# Fitting a minibinder to 2-C-methyl-D-erythritol 2,4-cyclodiphosphate synthase

One tyrosine on the target meets the binder in two ways: its backbone pairs with a binder strand, while its ring lies against a binder helix. It belongs to bacterial 2-C-methyl-D-erythritol 2,4-cyclodiphosphate synthase, an enzyme of isoprenoid precursor synthesis, and its partner here is a 64-residue minibinder.

Target sequence: MRVGNGYDVHRLVTGRKLILGGVEIEFEKGLDGHSDADVLTHAIMDALLGAATLGDIGQHFPPSDAKYKNADSIELLKEVVSLLKTVGYTEIFNVDSTVIAEKPKVAPYINEMRKNISNAIGIEINQINIKATTTEKLGFTGREEGIAALAVCLISKS

Starting binder: QHEHFTFGAEVENSEDLRRAANDLLRFARQRPEGSIERILLEMAAETLFGMAREARREERRAAQ

Backbone model:
């Protein structure tokens, strides 16, 4: 088996939709990035790529490539899962993830996020855990300047 | 513009999971005190320590 870990951080800006785990969340700001900037889905992609020793999302989906402008990160996650399968990692056992955000409250959206991610990965919803926490108003997340996410996963061949 | 991190390790038992968790703590100590990157790496290490404790409980049961 292999364990993977990834994290991602995006700035909050006006004029962007806030998308987390493929769910659009009503809020006054969204996350800045070349794609839809879904920081939770990106952290999960990085954890999977890390577990498989396949680099990171920037290597596979470069922000310099115009074809990924405003890309749906759930679709990119499906591409990562397909890549894992082509190199022999057919088993994804679980994903344990955390969203670090002062606002908005993400808890009401977690079950829909778990549905989107479990469907994209092709595992059961009870294999996806999503937690939400704050840094207690400390740092740039506590100042509401950005949102961070981290993920841990367990995978194997066969 | 934005910060990201990836890590992977082969694990077969609770000792391997603890080793991976300690590697994440070592990476965390290379980041500035109080930085979000350090906090994220410490949180990831705690997740792996939790997994190691569960694996160790299973190992003890199997050794009876």
């Amino acid at each position: 088996m292999r364990v993977g870990n990834g994290y991602d951080v995006h700035r909050l800006v006006t004029g962007r939709k806030l998308i987390l785990g493929g769910v659009e969340i009503e809020f006054e700001k969204g996350l800045d990035g070349h794609s839809d900037a879904d920081v939770l889905t990106h952290a999960i992609m990085d954890a999977l790529l890390g577990a498989a020793t396949l680099g990171d999302i920037g290597q596979h989906f470069p922000p310099s490539d115009a074809k990924y402008k405003n890309a749906d990160s759930i679709e990119l996650l499906k591409e990562v899962v397909s890549l894992l399968k082509t190199v022999g990692y057919t088993e994804i056992f679980n994903v344990d993830s955390t969203v670090i955000a002062e606002k908005p409250k993400v808890a009401p959206y977690i079950n829909e996020m778990r549905k989107n991610i479990s469907n994209a990965i092709g595992i059961e919803i009870n294999q996806i855990n999503i937690k939400a926490t704050t840094t207690e108003k400390l740092g740039f997340t506590g100042r509401e300047e950005g949102i961070a996410a981290l993920a841990v996963c367990l995978i194997s061949k066969s | 513009q934005h910060e990201h991190f990836t890590f992977g390790a082969e694990v077969e038992n609770s000792e391997d999971l603890r080793r991976a968790a300690n590697d994440l703590l070592r990476f965390a100590r290379q980041r500035p005190e109080g930085s979000i990157e350090r906090i994220l790496l410490e949180m990831a290490a705690e997740t792996l320590f939790g997994m190691a404790r569960e694996a160790r409980r299973e190992e003890r049961r199997a050794a009876q």

All structures and outcomes below are computational predictions about the interface, and none has been measured.

At the start, binder Glu3, Phe5, Phe7, Ala9 and Val11 form backbone hydrogen bonds with target Val9, Tyr7, Asn5, Val3 and Met1, respectively, in an antiparallel pairing. The binder's second helix covers a largely hydrophobic surface that includes target Tyr7, Ala148, Leu150 and Val152. Each variant is built from the best design so far and compared with it.

## Variant 1: Glu3Asp and Ala9Gly

Binder Glu3, in the loop before the strand, pairs with and rests against target Val9, while binder Ala9 pairs with target Val3. With both side chains shortened, the variant is a far poorer predicted binder and is discarded.

No reliable binding arrangement emerges. Glycine's flexibility may weaken the strand, but the aspartate could also be responsible.

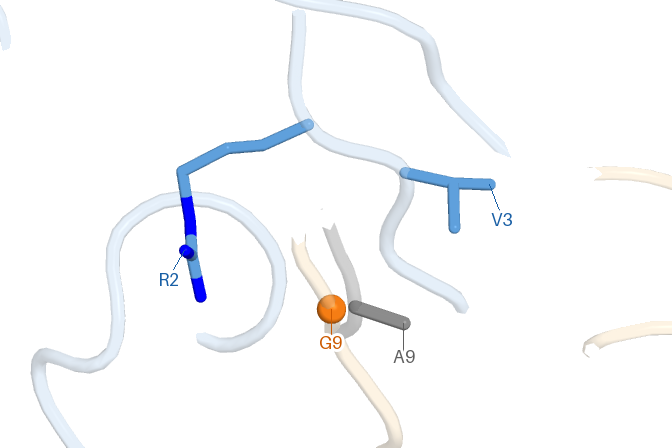
Binder Ala9Gly is shown near target Arg2 and Val3, with the old side chain gray, the new residue orange and target residues blue. Only one of the repeated predictions is pictured each time, with dashes for its possible hydrogen bonds; some don't hold up in repeat predictions, and the text doesn't count them.

## Variant 2: Glu3Asp and Phe7Val

The same substitution opposite target Val9 now accompanies a change at binder Phe7, which pairs with and lies against target Asn5. Predicted affinity is much lower, so the starting design stays.

The binder's placement is uncertain. Valine generally suits strands, so any harm it does may come from losing the large ring, although its effect cannot be separated from that of Glu3Asp.

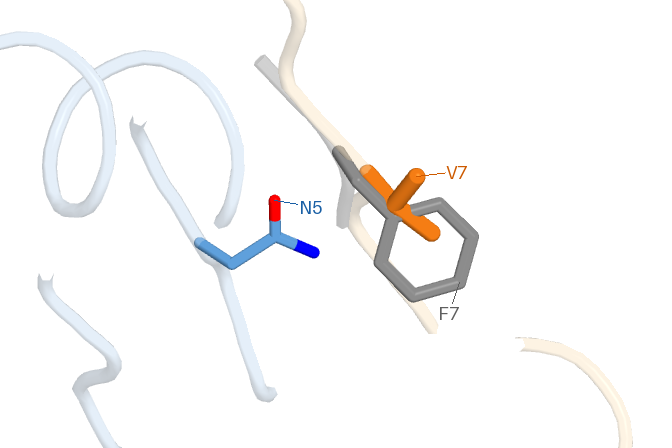
Binder Phe7Val is shown beside target Asn5.

## Variant 3: Gly8His

Gly8, in the binder strand, only grazes target Arg2, Val3, Gly4, Gly50 and Ala51. Histidine here gives a far poorer predicted binder, and glycine is retained.

The complex cannot be modelled with confidence. The likely explanation is crowding: a glycine may make little contact and still occupy a spot with no room for a ring.

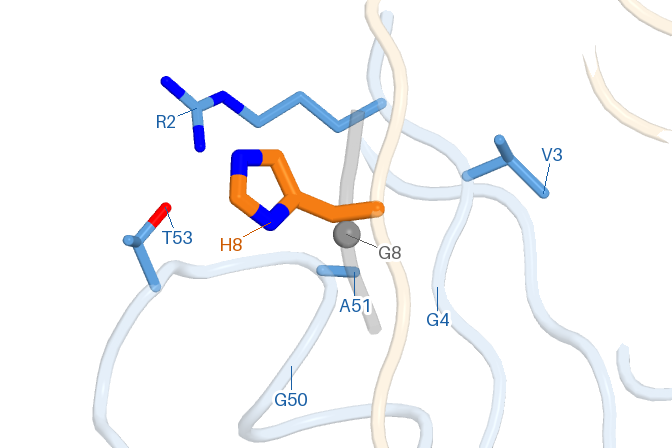
Binder Gly8His is shown among target Arg2, Val3, Gly4, Gly50, Ala51 and Thr53.

## Variant 4: Thr6Ser

Binder Thr6 sits in the strand against target Asp46 and Asp56, and serine removes its methyl group while keeping a hydroxyl. Predicted affinity is much higher, making this the best design so far.

Ser6 still touches both aspartates and now hydrogen-bonds to the backbone of target Asp46, Gly50 and Gly55. Without the methyl, the hydroxyl can probably settle closer to those backbone groups. Elsewhere, binder Ile36 gains contact with target Leu138, while binder Leu40 and Met43 lose contact with target Ile100 and Thr98, respectively.

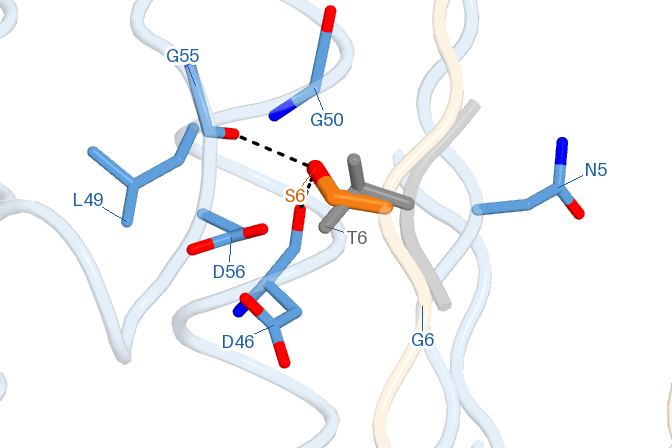
Binder Thr6Ser is shown with target residues including Asp46, Gly50, Gly55 and Asp56.

## Variant 5: Phe7Tyr and Glu10Tyr

Two binder strand residues become tyrosine: Phe7, which lies against target Asn5, and Glu10, which forms a salt bridge with target Arg2. The result is a poorer predicted binder and is set aside.

Binder Tyr7 preserves the contacts with Asn5, which Leu24 of the binder's first helix now also reaches. Binder Tyr10, however, only brushes target Met1 and Arg2. The lost charge pair is a plausible cause, though this variant alone cannot establish it.

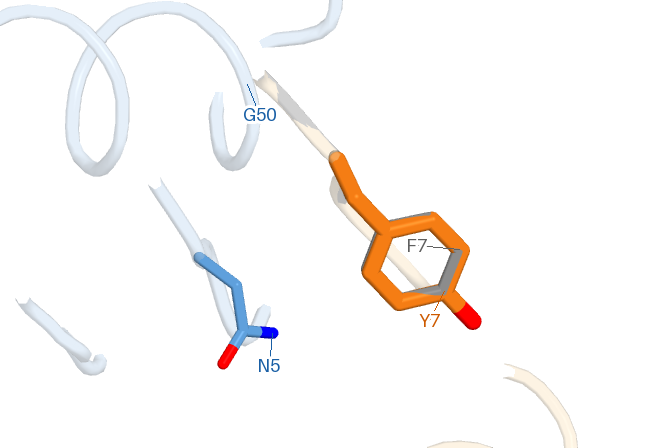
Binder Phe7Tyr is shown near target Asn5 and Gly50.

## Variant 6: Phe7Tyr

Binder Phe7, the partner of target Asn5, now gains a hydroxyl with no accompanying substitution. Predicted affinity is about the same, and the change is not adopted.

The tyrosine pairs and packs as phenylalanine does, while binder Ile36 loses contact with target Leu138. This tolerance points to Glu10Tyr as the liability in the previous variant.

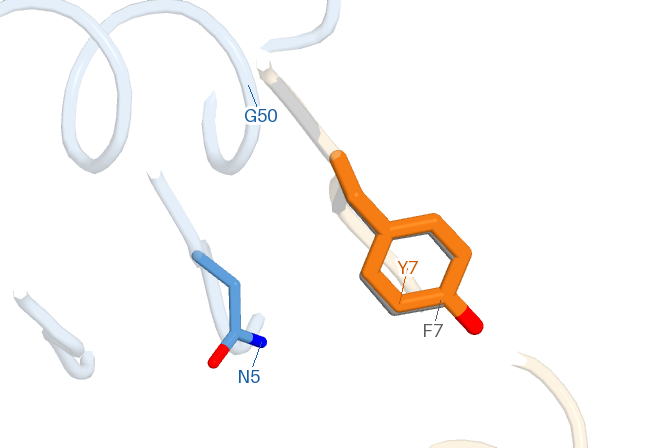
The lone binder substitution Phe7Tyr is shown with target Asn5 and Gly50.

## Variant 7: Ile39Leu

Ile39, on the binder's second helix, rests against target Leu138. Its isomer leucine makes a comparable predicted binder, so isoleucine stays.

Leu39 makes only glancing contact with target Thr135, and binder Ile36 also lets go of Leu138. Packing against that target leucine therefore seems to contribute little.

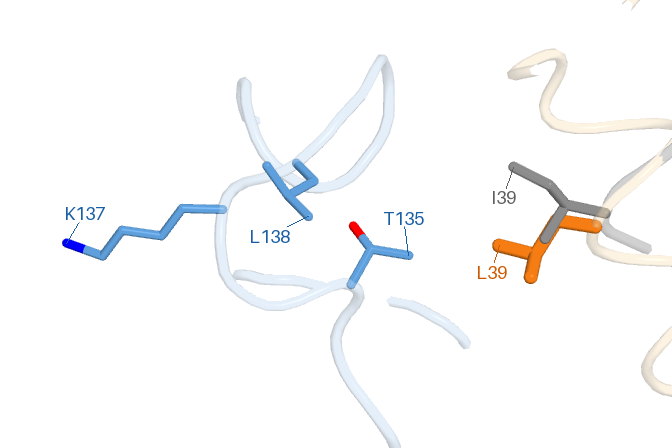
Binder Ile39Leu is shown near target Thr135, Lys137 and Leu138.

## Variant 8: Glu3Asp and Leu40Lys

Binder Glu3 pairs with target Val9, and Leu40, on the binder's second helix, nestles against target Tyr7 and Ala148. With aspartate and lysine in their places, predicted affinity is far lower, and neither is kept.

There is no dependable model of the contacts. Burying a lysine's charge on this hydrophobic surface would probably be costly. Yet Glu3Asp has now appeared in three much poorer variants, never alone, and could contribute to all of them.

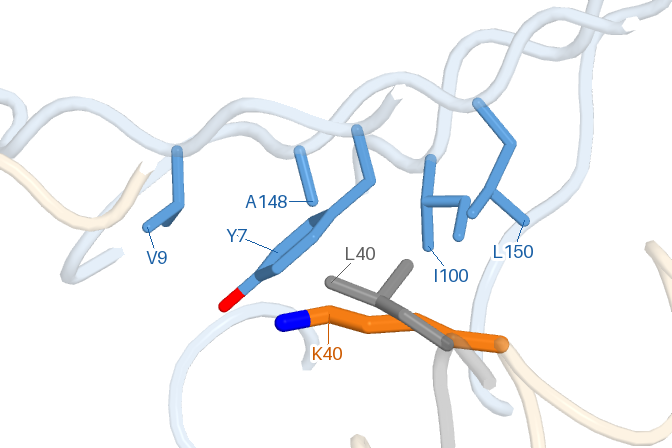
Binder Leu40Lys is shown among target Tyr7, Val9, Ile100, Ala148 and Leu150.

## Variant 9: Leu40Phe and Met51Ile

Both substitutions fall on the binder's second helix, where Leu40 touches target Tyr7 and Ala148, and Met51 touches target Leu154. This is a much poorer predicted binder, and it is dropped.

Its position on the target is unresolved. Both new residues are hydrophobic, which suggests a problem of shape: phenylalanine may be too bulky, or the beta-branched isoleucine may fit less well than flexible methionine.

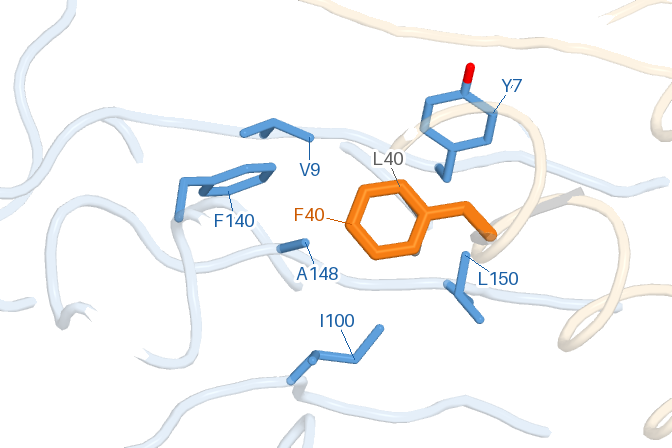
Binder Leu40Phe is shown among target Tyr7, Val9, Ile100, Phe140, Ala148 and Leu150.

## Variant 10: Ser6Tyr and Glu10Lys

Binder Ser6 hydrogen-bonds to the backbone of target Asp46, Gly50 and Gly55, and binder Glu10 pairs its charge with target Arg2. Replacing both leaves predicted affinity far lower, so both are retained.

The prediction offers no trustworthy complex, and either substitution could explain that. Tyrosine is probably too large for a site that favors serine over threonine, while lysine puts a positive charge near an arginine.

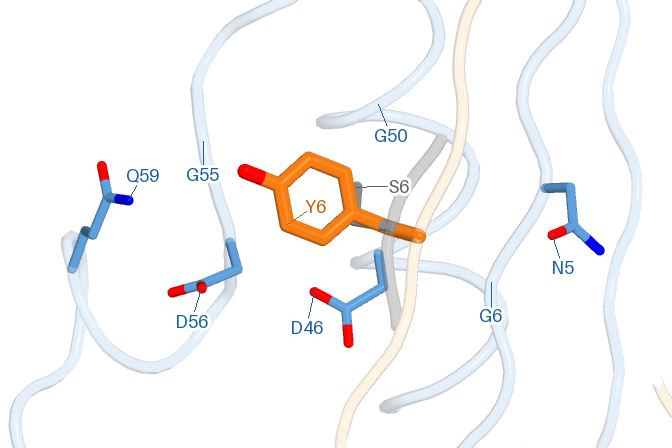
Binder Ser6Tyr is shown with target residues including Asp46, Gly50, Gly55, Asp56 and Gln59.

## Variant 11: Phe7Tyr and Ala44Gly

Binder Phe7 lies against target Asn5, which Ala44 on the binder's second helix touches only lightly. The double substitution yields a better predicted binder and becomes the best design so far.

Binder Tyr7 keeps the contacts with Asn5, and Gly44 skims target Asn5, Leu150 and Val152. Binder Leu24, Met43 and Thr47 gain packing against target Asn5, Thr98 and Asp96, respectively, while binder Ile36 leaves target Leu138.

Since Phe7Tyr alone makes little difference, the gain appears to need Ala44Gly, by itself or together with the tyrosine. Glycine usually destabilizes a helix, but losing a methyl here may let the helix sit closer to the target.

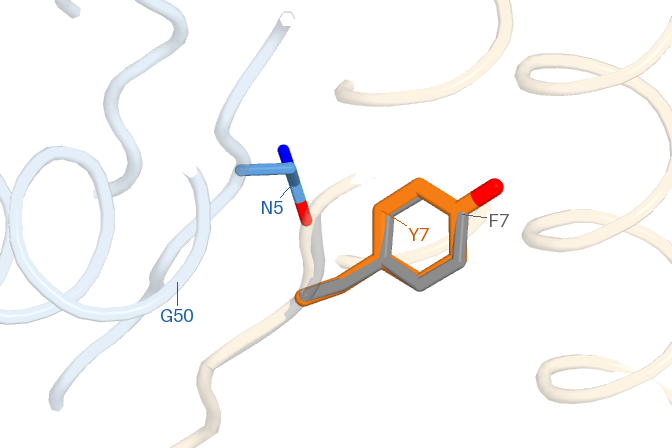
Binder Phe7Tyr, in the variant that also carries Ala44Gly, is shown beside target Asn5 and Gly50.

## Variant 12: His2Glu

His2, in the binder's opening loop, has no consistent target contact in the best design so far. Glutamate leaves predicted affinity essentially unchanged and is not carried forward.

Binder Glu2 now rests against target His10, while binder Thr47 loses contact with target Asp96. These changes may offset each other, or both may be unimportant.

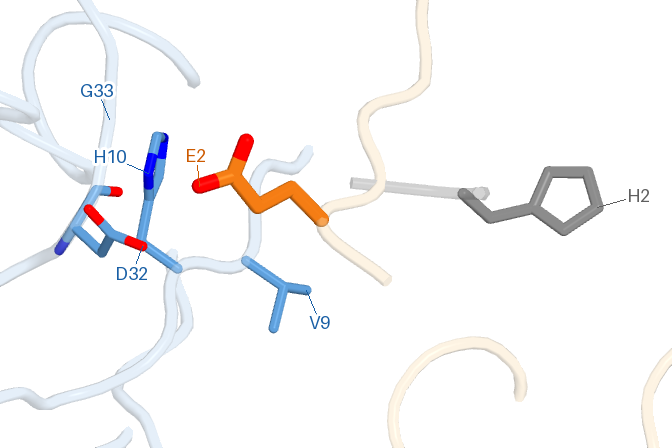
Binder His2Glu is shown near target Val9, His10, Asp32 and Gly33, with the old binder overlaid on the new pose.

## Variant 13: Gln1His and Arg19Asn

Neither Gln1, at the binder's tip, nor Arg19, on its first helix, steadily touches the target. The variant is a similar predicted binder, and the best design so far stands.

The new residues also find no lasting partner, which probably explains the lack of effect.

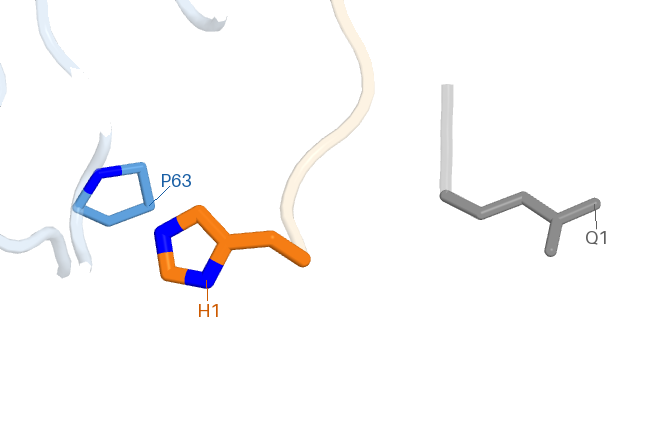
Binder Gln1His is shown with target Pro63, with the old binder overlaid on the new pose.

## Variant 14: Glu37Ser and Arg60Glu

On the binder's second helix, Glu37 leans on target Tyr7, whereas Arg60 has no regular target partner. Predicted affinity holds about level, and neither substitution is adopted.

Ser37 only just reaches the tyrosine, and Glu60 makes no steady contact. The long glutamate side chain at binder position 37 appears dispensable.

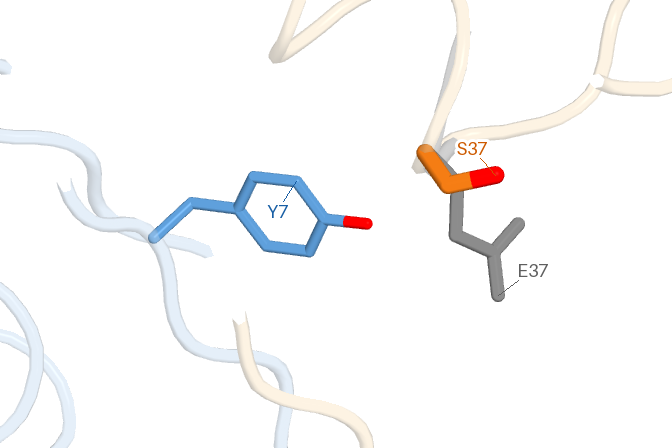
Binder Glu37Ser is shown beside target Tyr7.

## Variant 15: Glu37Ser

Binder Glu37, against target Tyr7, is now replaced on its own. This gives a roughly equivalent predicted binder, so glutamate remains.

Here Ser37 does pack against the tyrosine, and binder Thr47 loses contact with target Asp96. Given the similar outcomes of variants 12 and 14, neither contact seems decisive.

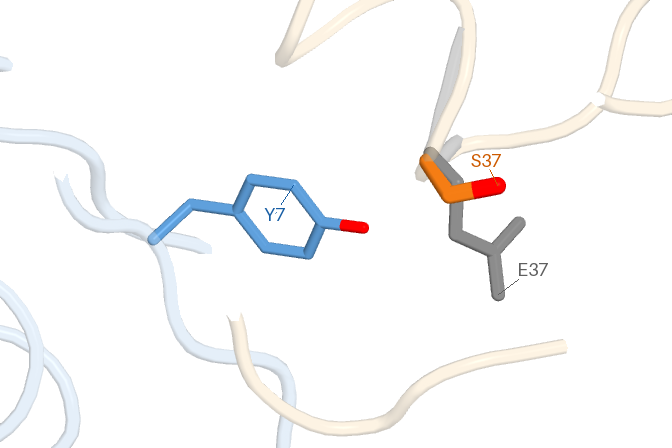
The lone binder substitution Glu37Ser is shown with target Tyr7.

## Variant 16: Phe5Val and Ala20Asp

Phe5, in the binder strand, pairs with and packs against target Tyr7, while Ala20, on the binder's first helix, lightly touches target Val3. Predicted affinity is much lower with these substitutions, and they are discarded.

The binder cannot be placed reliably. Valine may give up useful aromatic packing, or aspartate may bring a charge into a nonpolar spot, and the two effects cannot be separated.

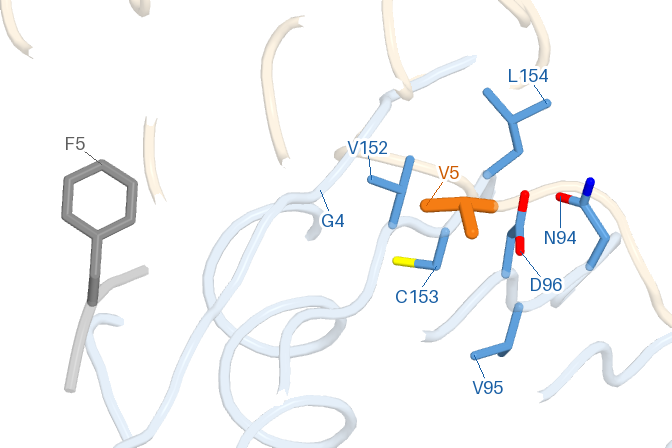
Binder Phe5Val is shown with the variant overlaid on the earlier design's pose, along with target residues including Gly4, Asp96, Val152 and Leu154.

## The resulting design: Thr6Ser, Phe7Tyr and Ala44Gly

The best design overall is variant 11, a far better predicted binder than the start, with a confidently modelled interface.

Final binder: QHEHFSYGAEVENSEDLRRAANDLLRFARQRPEGSIERILLEMGAETLFGMAREARREERRAAQ

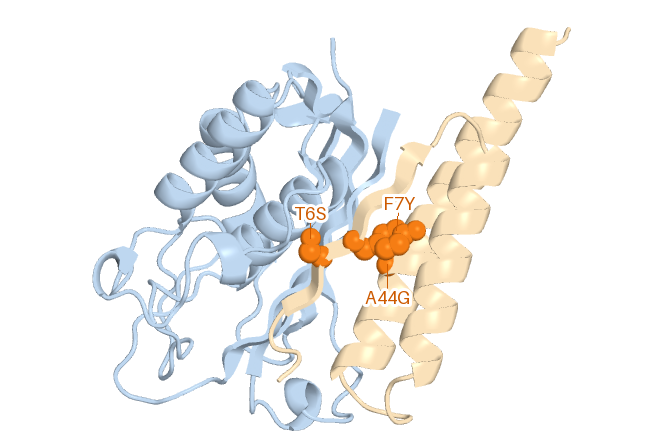
The whole final complex is shown with the target pale blue, the binder pale orange and the side chains that differ from the start as orange spheres.

## What this target wants from a binder

The predictions favor a binder strand whose backbone pairs along target Met1 to Val9. The clearest side-chain preference is serine at binder position 6, where a small residue hydrogen-bonds to the backbone of target Asp46, Gly50 and Gly55. The favored strand also has aromatic residues at positions 5 and 7 against target Tyr7 and Asn5, glycine at 8, glutamate at 10 opposite target Arg2, and valine at 11 against target Met1 and Val3.

On the binder's second helix, the favored design lays nonpolar Ile36, Leu40, Leu41, Met43, Leu48 and Met51 across the target's sheet. Glycine at binder position 44 helps, at least alongside tyrosine at 7. Binder positions 1, 2, 19, 37, 39 and 60 tolerate the substitutions tried.

The predictions argue directly against histidine at binder position 8, and by comparison against replacing Glu10 with tyrosine. The other cautions rest on paired substitutions and are less certain: avoid shortening binder Glu3, removing the rings at 5 or 7, adding bulk at 6, or placing glycine at 9, lysine at 10, aspartate at 20, a charge or ring at 40, or isoleucine at 51.